Engineer: A phenylalanine sits beside a proline in a loop of our target, the nitrogenase-stabilizing/protective protein NifW from a Verrucomicrobiota bacterium. The site spans that loop and nearby helices.

The target is: MISDDQIARLVELYSEFHHALDPFAPRVLEAERQFFELLRTLHVTHAPDVPYDEFRRYAVRKCKLYLSKNP

The starting nanobody is: QVQLVESGGGLVRTGGSLRLSCAASGSVDPLTAFKWYRQAPGLQREWIATIIGFDRVIYASSVEGRFTGSRENEETVYLYLNNLEPEDTAVYYCEVVNRETGESYWGQGTQVTVSS

Analyst: Those are target Phe24 and Pro23. Both chains are numbered sequentially, without an antibody scheme. All structures and binding changes here are computed, not measured.

Engineer: What does F54P do in CDR2?

Analyst: Computed binding holds about level. Proline keeps the phenylalanine's contacts with target Phe36 and Arg56, adds Phe17, Phe35 and Val60, and makes a backbone hydrogen bond to that arginine. Neighboring binder residues gain contacts too, so the contacts don't explain the flat result. Phe54 stays.

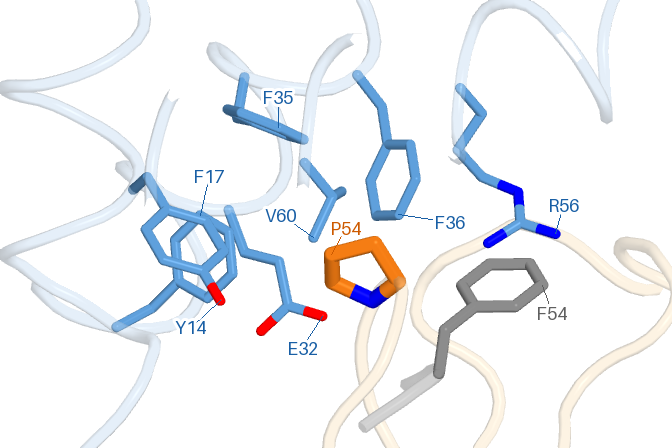
F54P with target Phe17, Phe35, Phe36, Arg56 and Val60 in blue, the old side chain in gray and the new in orange. Throughout, dashed lines are the polar contacts of just the one model drawn; some don't hold up in repeat predictions, and the text doesn't count them.

Engineer: And I52Y, F54D and R99V together?

Analyst: Computed binding drops steeply, and no reliable pose emerges. Originally, binder Ile52 rests on target Pro23, binder Phe54 on Phe36, and CDR3's Arg99 pairs with target Glu32. An acid facing a ring could be costly, as could a lost salt bridge, but the swaps can't be separated.

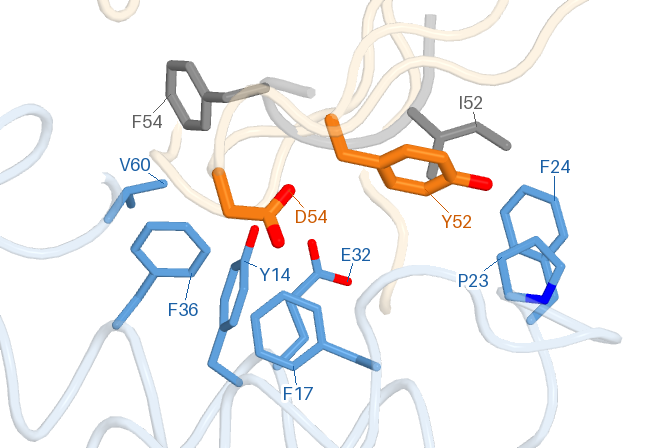
F54D and I52Y near target Pro23, Phe24, Glu32 and Phe36.

Engineer: What about P30A in CDR1?

Analyst: Computed binding goes up, making this the running best. Alanine touches target Phe36 as proline did. Binder Asp29 loses its salt bridge to target Arg33, while framework Glu72 gains a backbone hydrogen bond to target Arg56. Removing proline's constraint may let the loop settle differently.

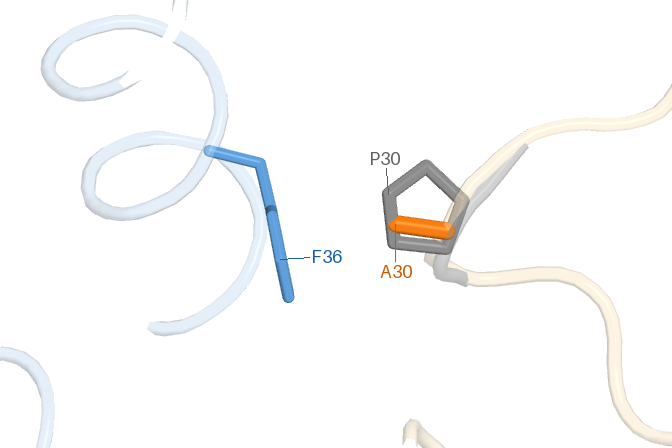
P30A beside target Phe36.

Engineer: With Ala30 in place, how does V97L fare?

Analyst: It sends computed binding far down. This CDR3 valine has no consistent target contact, and the leucine design can't be placed confidently, so contacts offer no explanation. Val97 is retained.

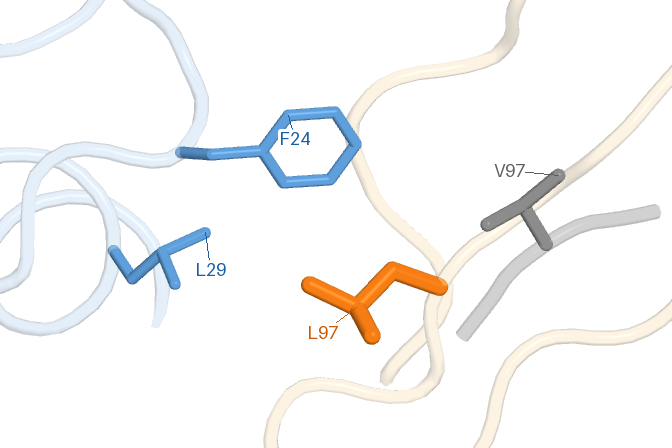
V97L near target Phe24 and Leu29.

Engineer: What happens with A33L, D55F and E100R?

Analyst: Computed binding rises, and all three join the running best. In CDR1, Leu33 reaches target Phe24, where alanine had no steady contact. CDR2's Phe55 trades aspartate's hydrogen bond to target Tyr14 and salt bridge to Lys64 for packing against Phe17, His18 and Glu32. CDR3's Arg100 gives up glutamate's salt bridge to target Arg33 and only grazes Leu29. Added nonpolar contact may drive the gain, though no single swap can be credited yet.

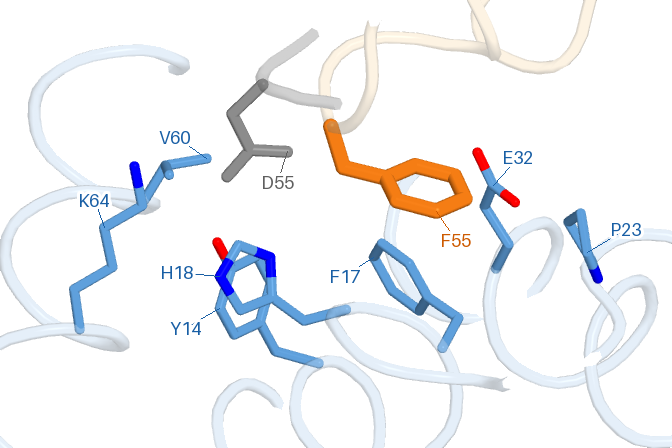
D55F among target Tyr14, Phe17, His18, Glu32 and Lys64.

Engineer: And R56T in the binder's CDR2?

Analyst: Computed binding falls sharply. The arginine donates a hydrogen bond to the backbone of target Ala20, whereas threonine makes no lasting contact, probably because it is too short. Binder Leu31 picks up target Phe36, but the design is set aside.

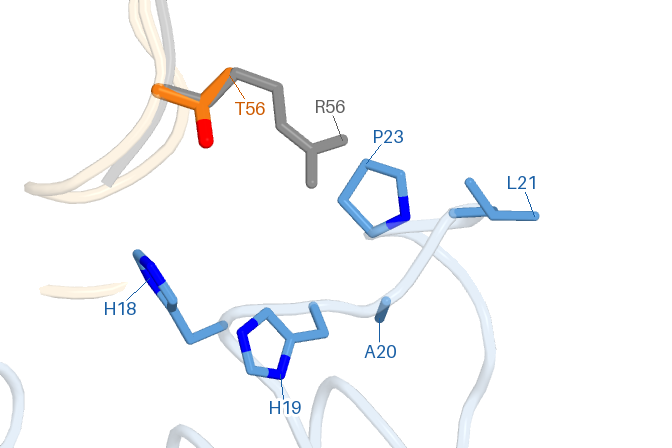
R56T beside target His18, His19 and Ala20.

Engineer: What does L31F do in CDR1?

Analyst: Computed binding goes down a long way. Leucine lies against Glu32 and Arg33 on a target helix, whose charged side chains also offer nonpolar stems. A rigid ring may fit poorly there, though there is no dependable pose to check.

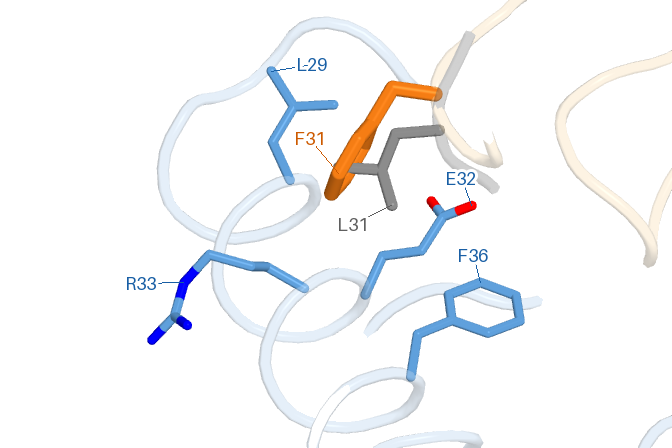
L31F near target Leu29, Glu32, Arg33 and Phe36.

Engineer: How about A30R, L31S and R56V?

Analyst: That design suffers a large fall in computed binding, and its placement is uncertain. It puts a charge where alanine meets target Phe36, shrinks the leucine against target Glu32 and Arg33, and removes the donor to target Ala20. Any of these could contribute.

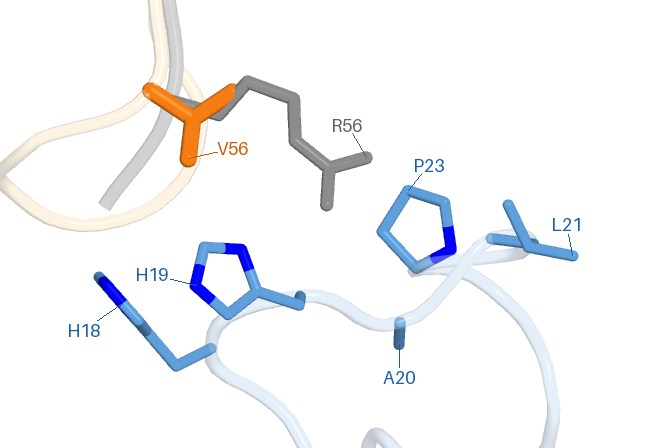
R56V overlaid on the earlier design's pose, with target His18, His19 and Ala20.

Engineer: And L31G alone?

Analyst: Computed binding plunges, with no credible pose. Glycine leaves no side chain to meet target Glu32 and Arg33, and may also loosen CDR1. Leu31 stays.

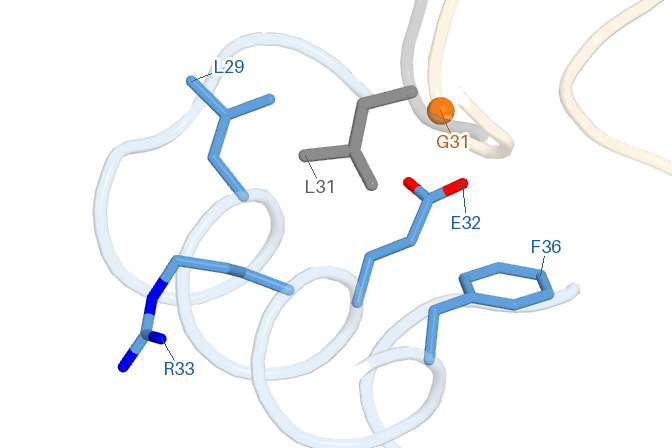
L31G beside target Glu32 and Arg33.

Engineer: What does V97L do on the present running best?

Analyst: This time computed binding goes up, and the swap is kept. Leucine reaches target Phe24, which valine did not steadily touch. The same swap was strongly unfavorable before A33L, D55F and E100R arrived. Binder Leu33 also meets that ring, so the leucines may form a shared nonpolar patch, although the other swaps could matter too.

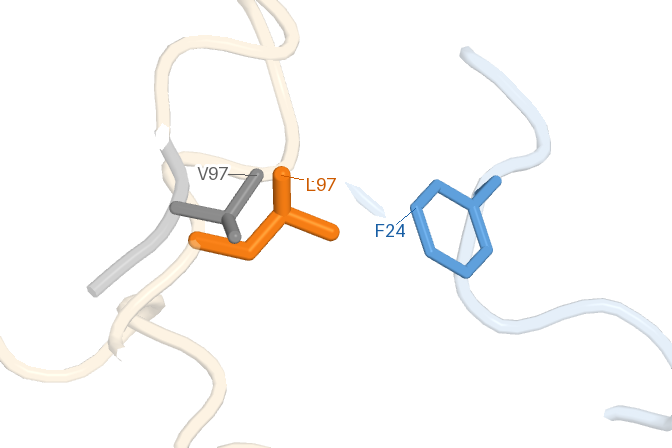
V97L beside target Phe24.

Engineer: What about L33K, F54I and L97I?

Analyst: Together they lower computed binding greatly, leaving the pose unresolved. Both leucines on target Phe24 change, one becoming charged, and the ring against target Phe36 and Arg56 disappears. Disrupted packing is plausible, but the individual costs are unknown.

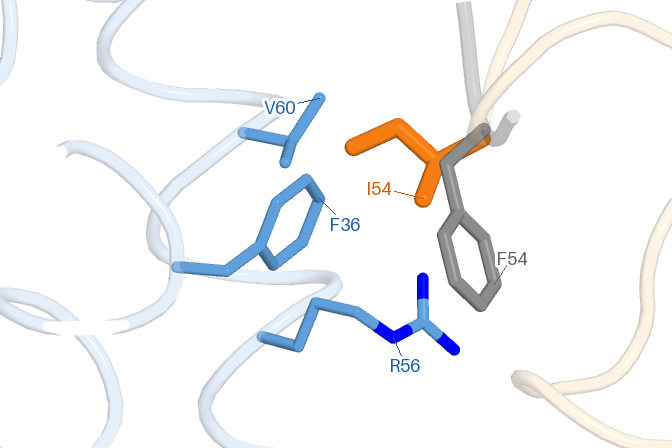
F54I overlaid on the earlier design's pose, with target Phe36, Arg56 and Val60.

Engineer: And I52M, F54W and R56L, all in CDR2?

Analyst: Computed binding is far lower, with no trustworthy pose. Binder Arg56 now hydrogen bonds to the backbones of target His18 and Ala20, which leucine's side chain cannot do. The other swaps might also disturb packing on target Pro23 and Phe36.

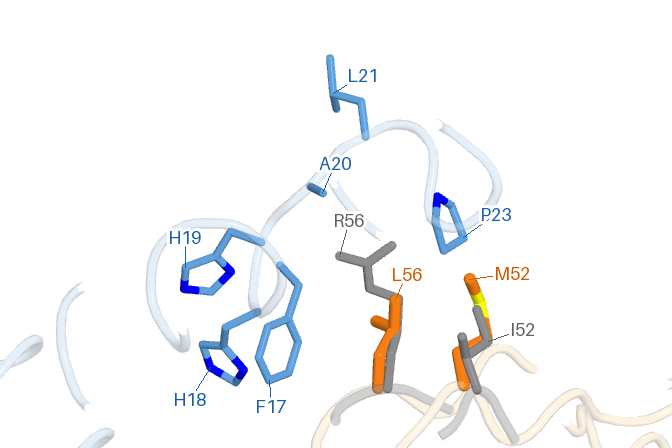
R56L and I52M overlaid on the earlier design's pose, with target His18, Ala20 and Pro23.

Engineer: How does R99L fare in CDR3?

Analyst: It takes computed binding down heavily. Arginine hydrogen bonds to the backbone of target Pro23, lies along Phe24 and Leu29, and forms a salt bridge with Glu32. Leucine could supply only the packing, which may be why this design finds no convincing position.

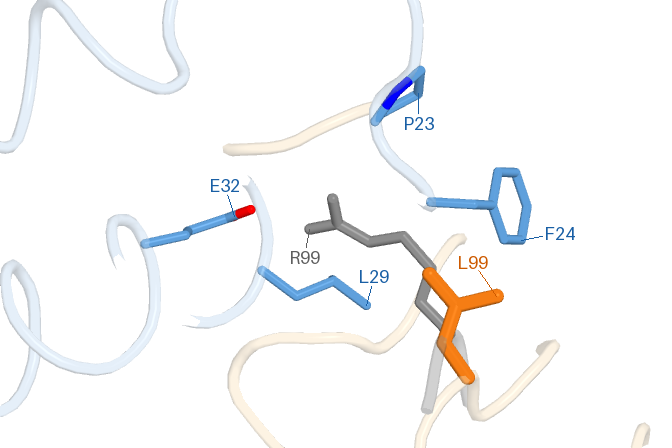
R99L overlaid on the earlier design's pose, with target Pro23, Phe24, Leu29 and Glu32.

Engineer: And R99V?

Analyst: Computed binding again drops steeply, without a clear pose. Valine also lacks the polar group for target Pro23 and Glu32, and has less reach. Both results suggest that a nonpolar side chain is insufficient here.

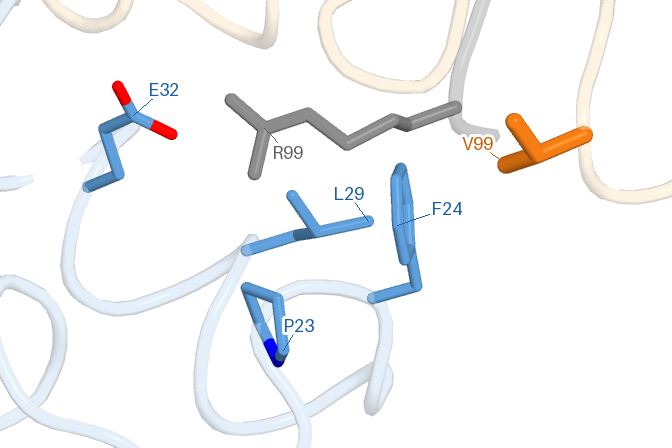
R99V near target Pro23, Phe24, Leu29 and Glu32.

Engineer: What happens with L31V?

Analyst: Computed binding goes down sharply, and the arrangement is uncertain. Valine is nonpolar but shorter, and may not span target Glu32 and Arg33. With phenylalanine and glycine also unfavorable, leucine's particular size and shape seem to matter.

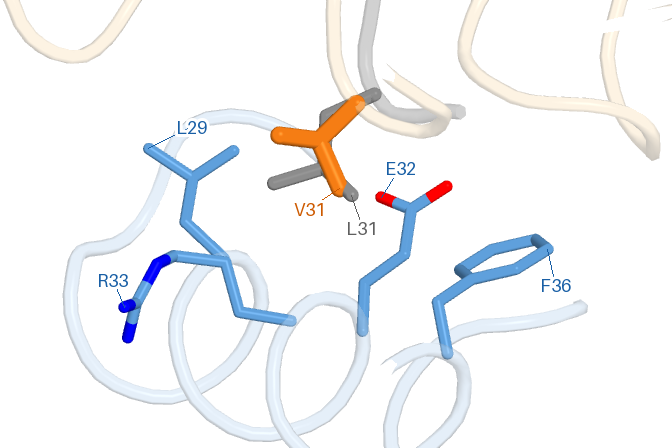
L31V near target Glu32, Arg33 and Phe36.

Engineer: How about L33S?

Analyst: The loss in computed binding is large. Serine gives up leucine's contact with target Phe24, and binder Phe55 shifts from target Glu32 toward Tyr14, Phe36 and Val60. This single swap supports a packing role for Leu33 in the running best.

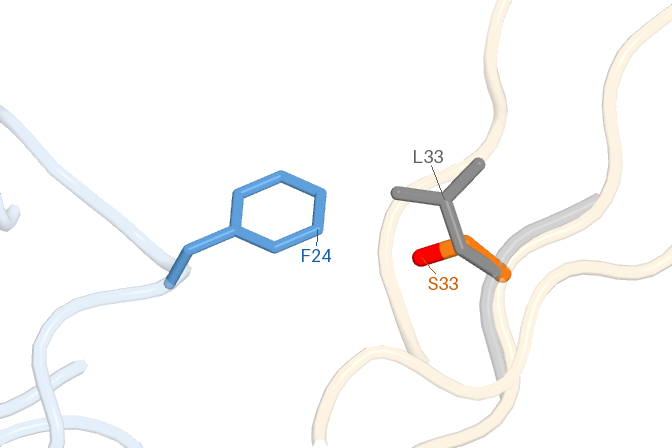
L33S beside target Phe24.

Engineer: And F55K?

Analyst: Computed binding falls far, and no pose is well supported. The ring against target Phe17, His18 and Glu32 is gone. Lysine might also be repelled by target Lys64, the original aspartate's partner.

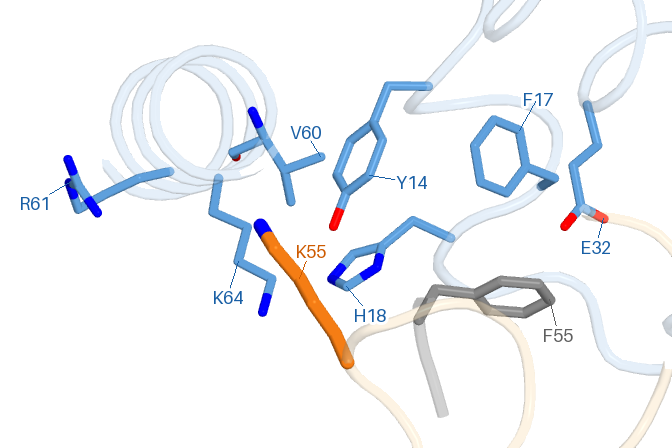
F55K overlaid on the earlier design's pose, with target Phe17, His18, Glu32 and Lys64.

Engineer: What does I52V do?

Analyst: Computed binding goes down, though less severely. Valine still touches target Pro23, but binder Phe55 leaves target His18 and Glu32 for Tyr14, Phe36 and Val60, and binder Arg56 loses its bond to target His18. Isoleucine's extra carbon may help position the rest of CDR2.

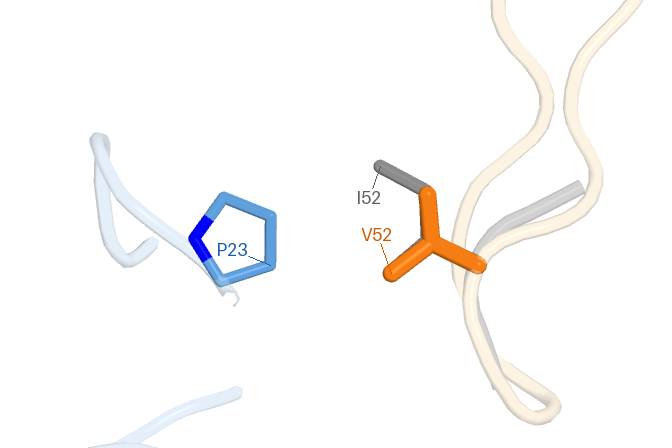
I52V beside target Pro23.

Engineer: And F54W alone?

Analyst: Computed binding declines steeply. Tryptophan keeps the contacts with target Phe36 and Arg56, yet binder Phe55 and Arg56 change contacts just as with I52V. The larger ring may displace the loop, but those changes don't explain why this loss is greater.

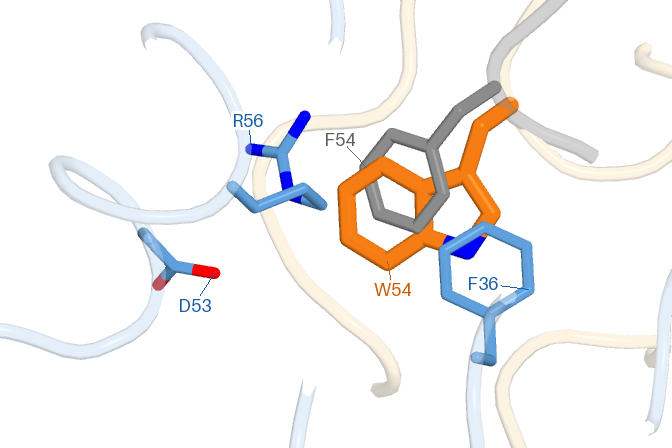
F54W near target Phe36, Asp53 and Arg56.

Engineer: Which design is best overall?

Analyst: The one carrying P30A, A33L, D55F, V97L and E100R. Its computed binding is far above the start's, with moderate confidence in the predicted interface.

Its sequence is: QVQLVESGGGLVRTGGSLRLSCAASGSVDALTLFKWYRQAPGLQREWIATIIGFFRVIYASSVEGRFTGSRENEETVYLYLNNLEPEDTAVYYCEVLNRRTGESYWGQGTQVTVSS

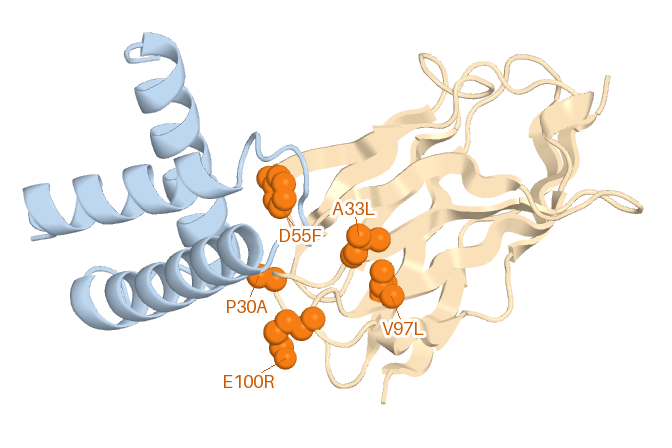
The final complex, with the target pale blue, the binder pale orange and side chains differing from the start as orange spheres.

Engineer: So what does this target want from a binder?

Analyst: The predictions favor closely fitted nonpolar side chains. Binder Leu33 and Leu97 share target Phe24, though Leu97 helps only in the later background. Binder Leu31 covers target Glu32 and Arg33, Ile52 meets target Pro23, Ala30 and Phe54 meet target Phe36, and Phe55 lies against target Phe17, His18 and Glu32.

They also favor two binder arginines: Arg56 for the target loop's backbone, and Arg99 for that backbone plus target Glu32. Framework Glu72 and Glu74 contact target Arg56 and Arg40 respectively, but no swap tests them.

The computed results argue against replacing those two binder arginines with shorter, uncharged residues, resizing Leu31, trimming Ile52, or putting serine at binder position 33 or lysine at 55. Position 54 tolerates proline in the starting design, while tryptophan is strongly disfavored in the later one, even with phenylalanine's contacts preserved.